A tyrosine on the target, an NTP-binding protein from Pseudomonadota, stood out in the binding site, where it met side chains from both helix 2 and helix 3 of a 69-residue minibinder.

Target sequence: MISERDGQLFITGAMNQQTVPELQPEGELLVVQADRVVNLAGIEAVDSSAIAVLLSWKRAALAAGKQLSIVSAPAAFVSLASLYSVTPFLFPELSADGSRTSVQH

Starting binder sequence: SAEAVRRELLRRLEAVAGSISRRTYEDAEEVLLRVFGVVAATGDEGAKRKQIVKAQNIMDYVEEIAASN

In silico complex, binder last:
Amino acid sequence: MISERDGQLFITGAMNQQTVPELQPEGELLVVQADRVVNLAGIEAVDSSAIAVLLSWKRAALAAGKQLSIVSAPAAFVSLASLYSVTPFLFPELSADGSRTSVQH
Amino acid sequence: SAEAVRRELLRRLEAVAGSISRRTYEDAEEVLLRVFGVVAATGDEGAKRKQIVKAQNIMDYVEEIAASN
């Protein structure tokens, strides 16, 4: 589920193969309208299909001239993204700052 | 084949290399290396296809970066 608060998009529940077909088009409409922060703190389940959705949202935002950043991703998902070296594309800000935070400076 | 897809994705990356930063090029190349390393270690064809989709999605994004300058 996607909810909007203070310009942020909060993704709650699952972000997986079962939910992605509905999440992708809904989020795409929102990320092209304004600069967004996508907050993943409420994600209960996530798999690698979320990489595809988040990249598609970033691609749509870029094409519309909007900025998109992703914050509060679960540590397991950040590790999954790192396995395929996609962190610089998904979490450019979080990767630099969030890796320091996740490693417990 | 997986090798044919790898060669095509590398060709796509080289085609936009002049339109992206060196950092973006190197990051994309690393994704391709990682994905196709996993593909080479995977026996299941369905799992191979899922991994390849990750590389394809990165190339789509990199090409959008190139188009957006």

That tyrosine was Y84. Binder helix 2 also lay along target S85, V86, P88 and F89, while helix 3 ran from target S48 past L55 to L62 and A63. All structures were predicted, and every effect came from comparing computed interfaces, with nothing measured. Each trial mutated the working design, meaning the best binder up to that point.

In trial 1, Y61R was predicted to weaken binding. On helix 3, Y61 had rested against target L55, K58, R59 and F89. With arginine the binder adopted another pose, in which R61 formed a salt bridge with target E4, touched L30 and Q33, and lay near the like-charged R36. The aromatic ring probably helped hold the original arrangement.

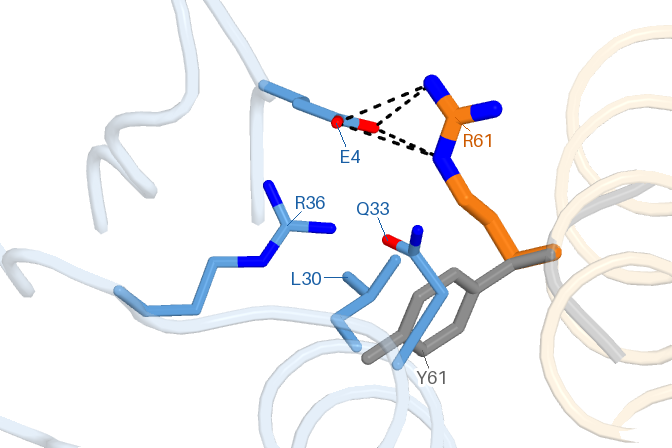
Y61R near target E4, L30, Q33 and R36, with the old binder laid onto the new pose (old side chain gray, new orange, target residues blue). Each close-up shows one of several predicted models, with close polar atoms joined by dashes; the description keeps to bonds found in a majority of the models.

V31M/I58Q/V62Y scored far below the working design in trial 2. All three original side chains had touched target F89, with V31 also reaching S85 and V86, and I58 reaching L55 and V86. The variant could not be placed reliably, perhaps because this hydrophobic cluster tolerated extra bulk or polarity poorly.

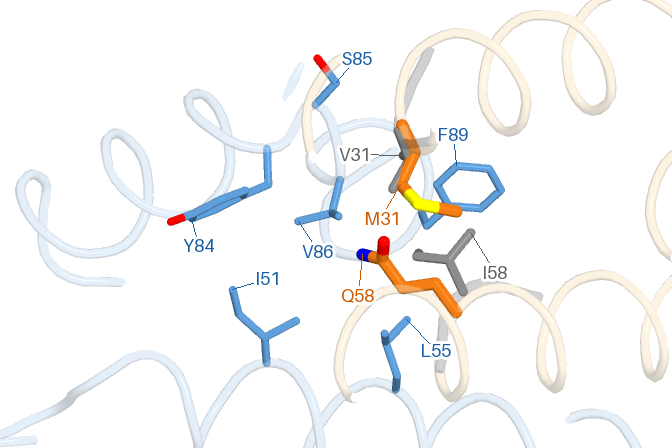
V31M and I58Q overlaid on the earlier pose, near target L55, V86 and F89.

Trial 3, D27T/R34Y/E64D, was strongly disfavored by the calculation. D27 had contacted target P88 and F89, R34 target Y84, and E64 target R59, L62 and A63. With such scattered changes and no dependable pose, the cause remained unresolved.

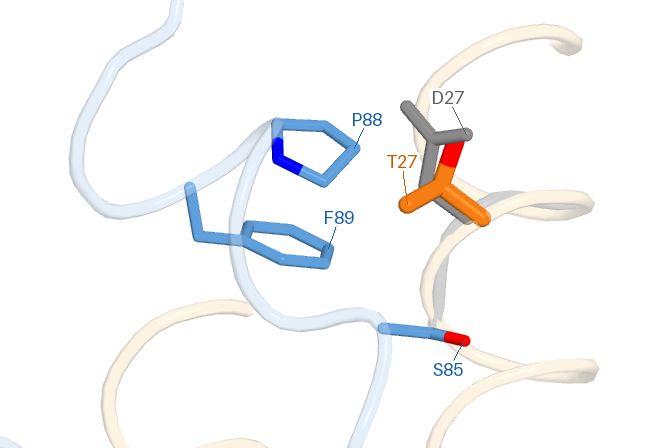
D27T overlaid on the earlier pose, near target S85, P88 and F89.

With E30K/E64K/I65V in trial 4, predicted binding was much weaker. E30 had lain against target S85 and I65 against target L62, but the variant's placement was uncertain. A lysine at position 64 may have repelled target R59, although that mutation was not tested alone.

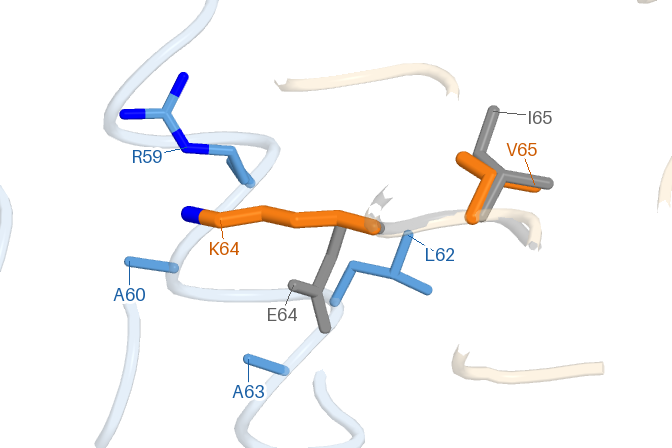
E64K and I65V overlaid on the earlier pose, near target R59, L62 and A63.

Y61N, in trial 5, scored far below the working design and gave no well-defined complex. A small, polar asparagine presumably could not cover the surface around target L55 and F89. As with arginine, the result suggested a need for the tyrosine ring.

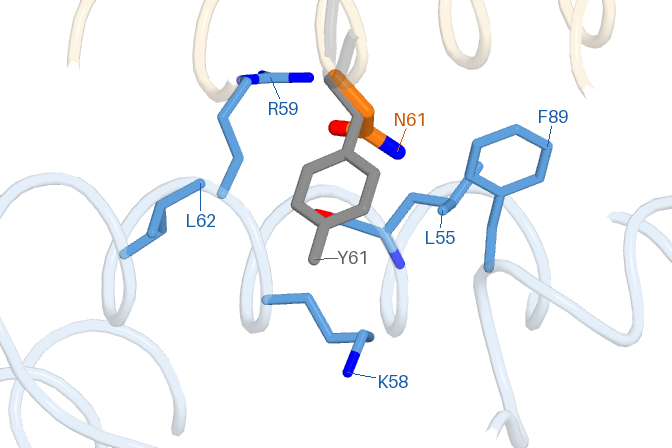
Y61N overlaid on the earlier pose, near target L55, K58, R59 and F89.

In trial 6, V38H was predicted to strengthen binding. On helix 2, valine had simply touched target Y84. Histidine kept that contact and hydrogen-bonded to the backbone of target L83, while binder Q51 lost its hydrogen bond to Y84. The longer, polar side chain may have suited this edge of the site better. V38H entered the working design.

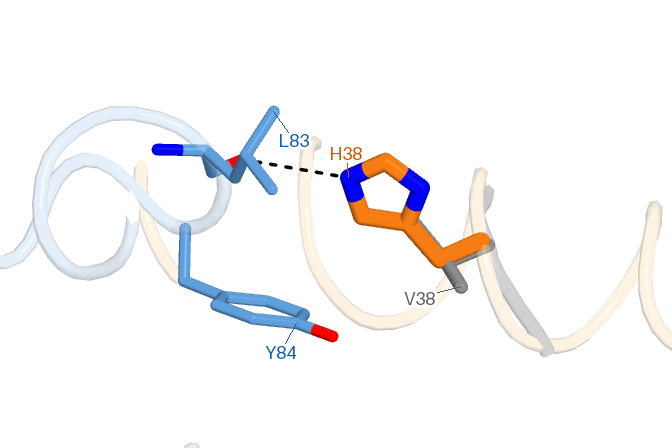
V38H beside target L83 and Y84.

Trial 7 combined A28M/I58Y/E64W and was heavily disfavored. A28 had only grazed target F89, I58 had sat against target L55, V86 and F89, and E64 had lain by target R59. Every replacement was larger, so crowding was plausible, but no reliable pose was available to confirm it.

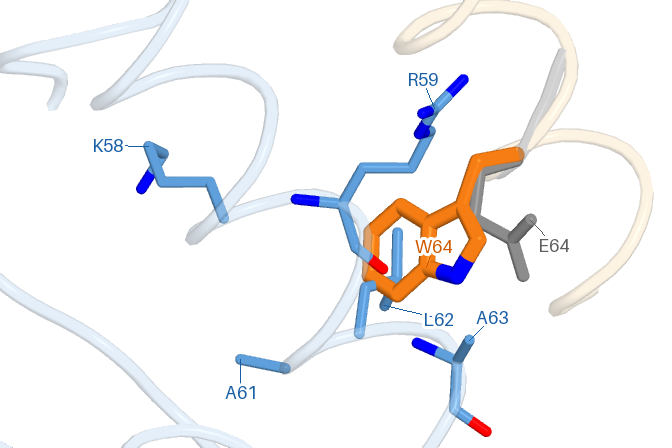
E64W overlaid on the earlier pose, near target R59, L62 and A63.

D27N/K54F/N57A scored below the working design in trial 8. N27 retained the contacts with target P88 and F89, and A57 reached target L55 as well as A52. Phenylalanine at position 54 gained target L55 and V86 but gave up the lysine's hydrogen bond to target S48. Elsewhere, binder R34 and Q51 gained hydrogen bonds to target S85 and Y84, and H38 lost its backbone bond. No single mutation could be blamed from this trial.

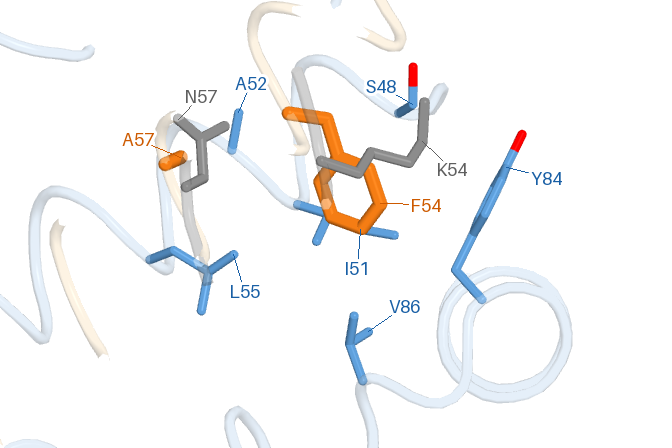
K54F and N57A among target S48, I51, A52, L55 and Y84.

In trial 9, H38Y/K54R/E64Q was predicted to weaken binding sharply. It replaced the hydrogen-bond partners of target L83 and S48 and removed a negative charge beside target R59. Although each substitution was chemically modest, together they left the binder without a convincing pose.

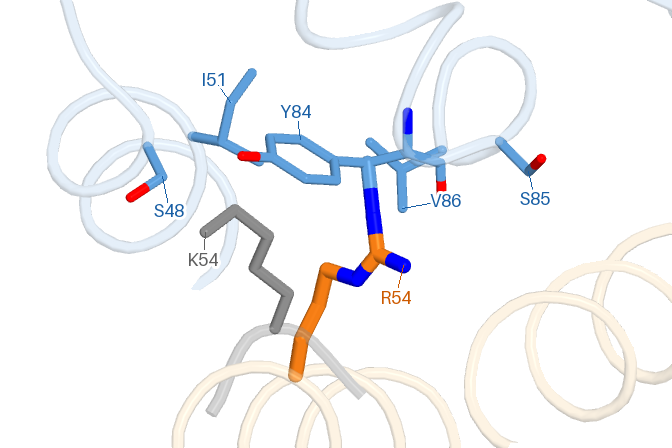
K54R near target S48, I51 and Y84.

R34K/N57A/I58L, in trial 10, scored far above the working design. K34 stayed against target Y84 and hydrogen-bonded to S85, whereas arginine had bonded to the backbone of target S82. A57 added target L55 to its A52 contact, and L58 kept target L55 and F89 while releasing V86. Binder K50 now touched target Q17, Q51 regained its bond to target Y84, and E64 formed a salt bridge with target R59, though H38 lost its backbone bond. Alanine and leucine may have seated helix 3 better on the nonpolar surface around L55. All three mutations were carried forward.

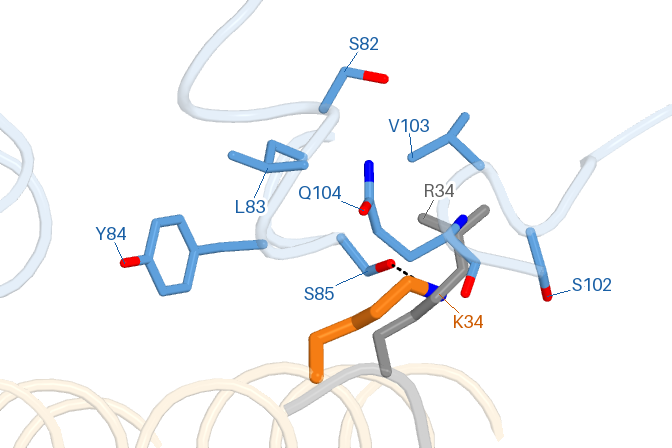
R34K beside target S82, Y84 and S85.

For R23M/V53A/D60L in trial 11, predicted binding was far weaker. R23 had hydrogen-bonded to the backbone of target S95, whereas V53 and D60 had only brushed target A52 and R59. Losing the arginine's bond may have mattered, but the pose was too uncertain to tell.

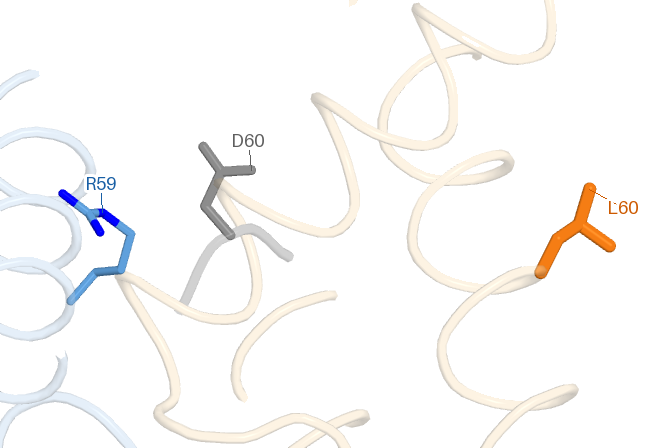
D60L overlaid on the earlier pose, near target R59.

Trial 12, R23E/A57L/L58I, was strongly disfavored by the calculation. E23 found no lasting partner, even though the mutation removed a like charge near target R100. L57 kept the contacts with target A52 and L55, and I58 regained target V86. However, binder K34 and Q51 lost their hydrogen bonds, and V35 no longer touched target Y84. The combination apparently disturbed the interface well beyond the mutated positions.

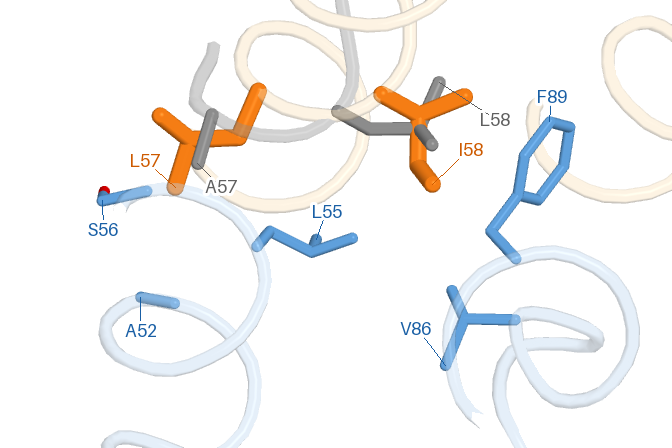
L58I and A57L near target A52, L55, V86 and F89.

K54L left predicted binding essentially unchanged in trial 13 and was not retained. Leucine touched target S48, I51 and Y84 as lysine had, without the hydrogen bond to S48. Binder K50 gained a salt bridge with target D47, and E30 lost contact with target S85. The lysine's bond therefore seemed dispensable, or at least replaceable.

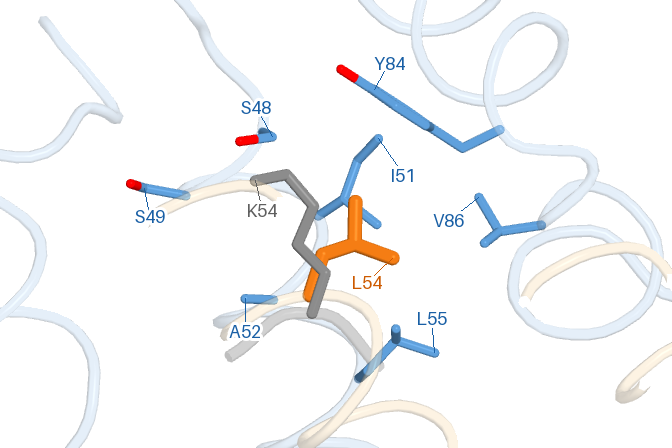
K54L among target S48, I51 and Y84.

In trial 14, K54F scored below the working design. The ring lost target S48 but reached A52, L55 and V86 in addition to I51 and Y84. Binder E30 and K50 gained polar interactions, while Q51 no longer nestled against target Y84. The contacts alone did not explain the decline, but since leucine had been tolerated, ring bulk was a likelier cause than the missing hydrogen bond.

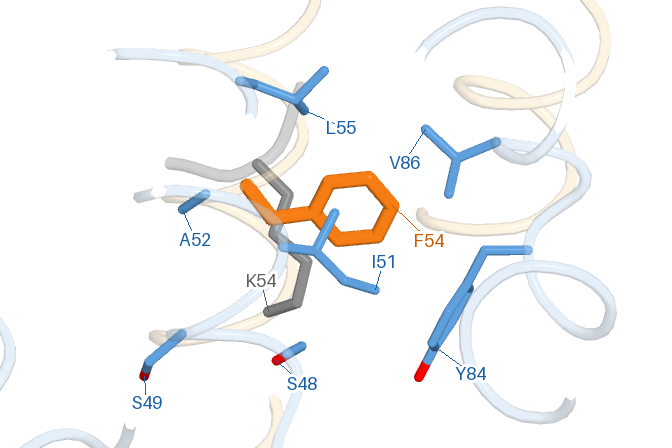
K54F among target I51, A52, L55, Y84 and V86.

A28F, in trial 15, was predicted to weaken binding greatly. The helix 2 alanine had made only marginal contact with target F89, and the variant had no trustworthy placement. There was probably too little room for a ring.

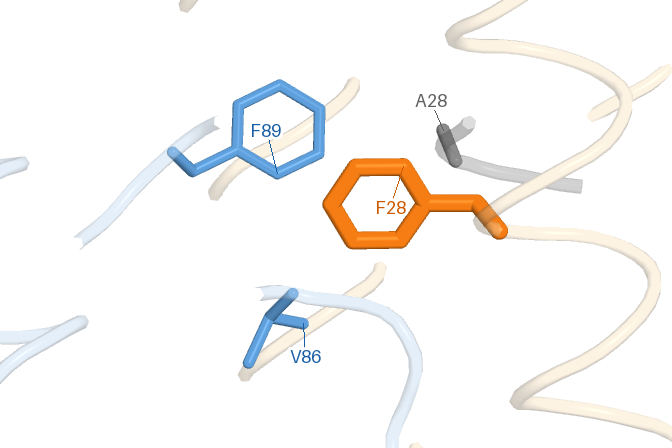
A28F near target V86 and F89.

In trial 16, E30R scored about level with the working design and was set aside. Arginine lay against target S85 as glutamate had, while binder K34 lost its hydrogen bond to that serine.

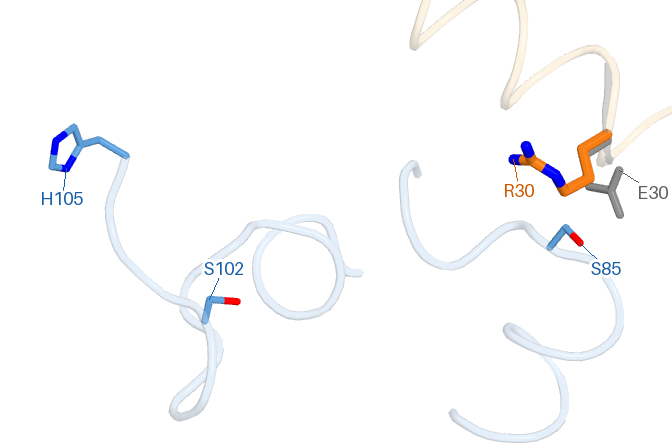
E30R near target S85, S102 and H105.

E30K was neither favored nor disfavored in trial 17, so E30 remained. Lysine only skimmed target S85, and the K34 bond was again lost. Charge at position 30 appeared unimportant, which pointed to E64K or I65V in trial 4, albeit on a different background.

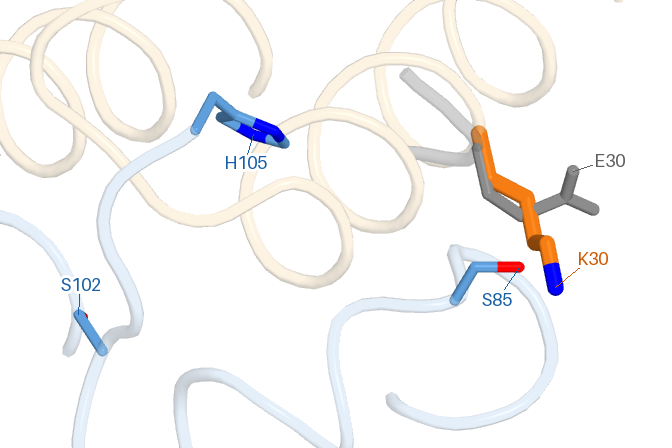
E30K near target S85, S102 and H105.

With A57E/L58F/Y61E in trial 18, predicted binding was much weaker, and no credible pose emerged. A57 and L58 had covered target L55, and Y61 had spanned target K58, R59, L62 and F89. Placing two acids and a larger side chain on this mostly nonpolar stretch probably spoiled its packing.

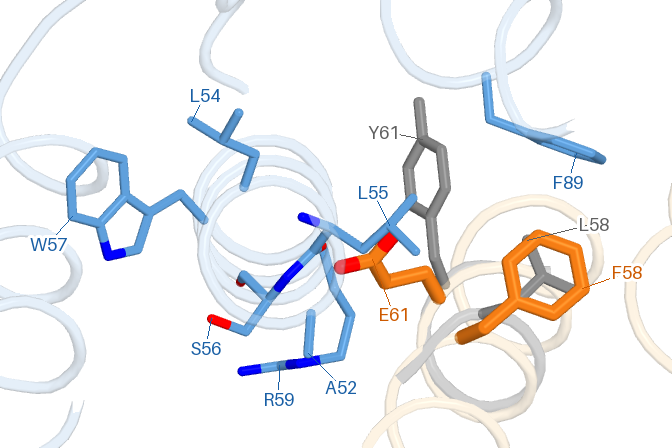
Y61E and L58F overlaid on the earlier pose, near target L55, R59 and F89.

K34R made no appreciable difference to predicted binding in trial 19, and lysine was kept. Arginine still touched target Y84 but lacked the bond to S85. This reversal suggested that the gain in trial 10 came mainly from N57A, I58L or both.

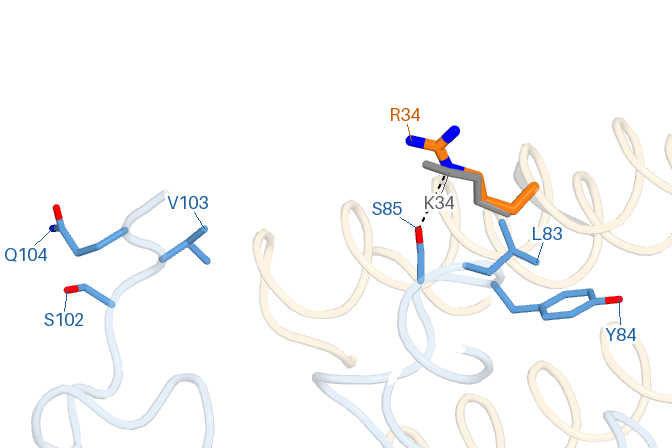
K34R beside target L83, Y84 and S85.

The best design overall was that of trial 10, which carried R34K/V38H/N57A/I58L and scored far above the starting binder, with a confidently predicted interface.

Final binder sequence: SAEAVRRELLRRLEAVAGSISRRTYEDAEEVLLKVFGHVAATGDEGAKRKQIVKAQALMDYVEEIAASN

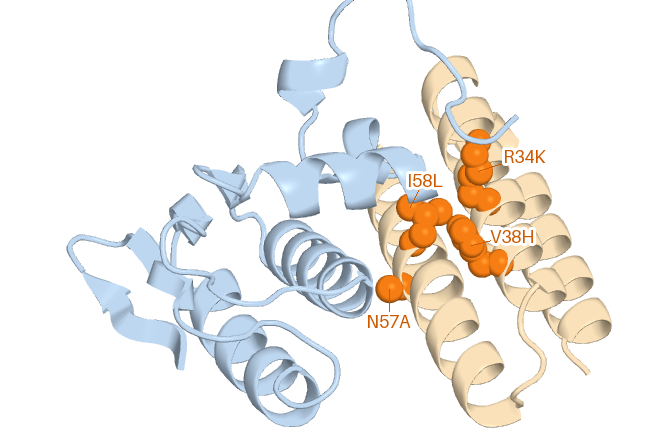
The final complex, with the target pale blue, the binder pale orange and the side chains that differ from the start as orange spheres.

Taken together, the predictions favored a binder that covered target L55, V86 and F89 with closely fitting hydrophobic side chains: valines at positions 31 and 62, tyrosine at 61, and alanine at 57 paired with leucine at 58. Around target Y84, they favored histidine over valine at binder position 38 and accepted lysine or arginine at 34 and lysine or leucine at 54. Binder R23, Q51 and E64 supplied polar contacts to target S95, Y84 and R59, although their separate contributions were not isolated, and position 30 tolerated either charge. The clearest changes to avoid, according to the calculation, were phenylalanine at binder position 28 or 54 and the replacement of Y61 with a polar or charged side chain lacking its ring.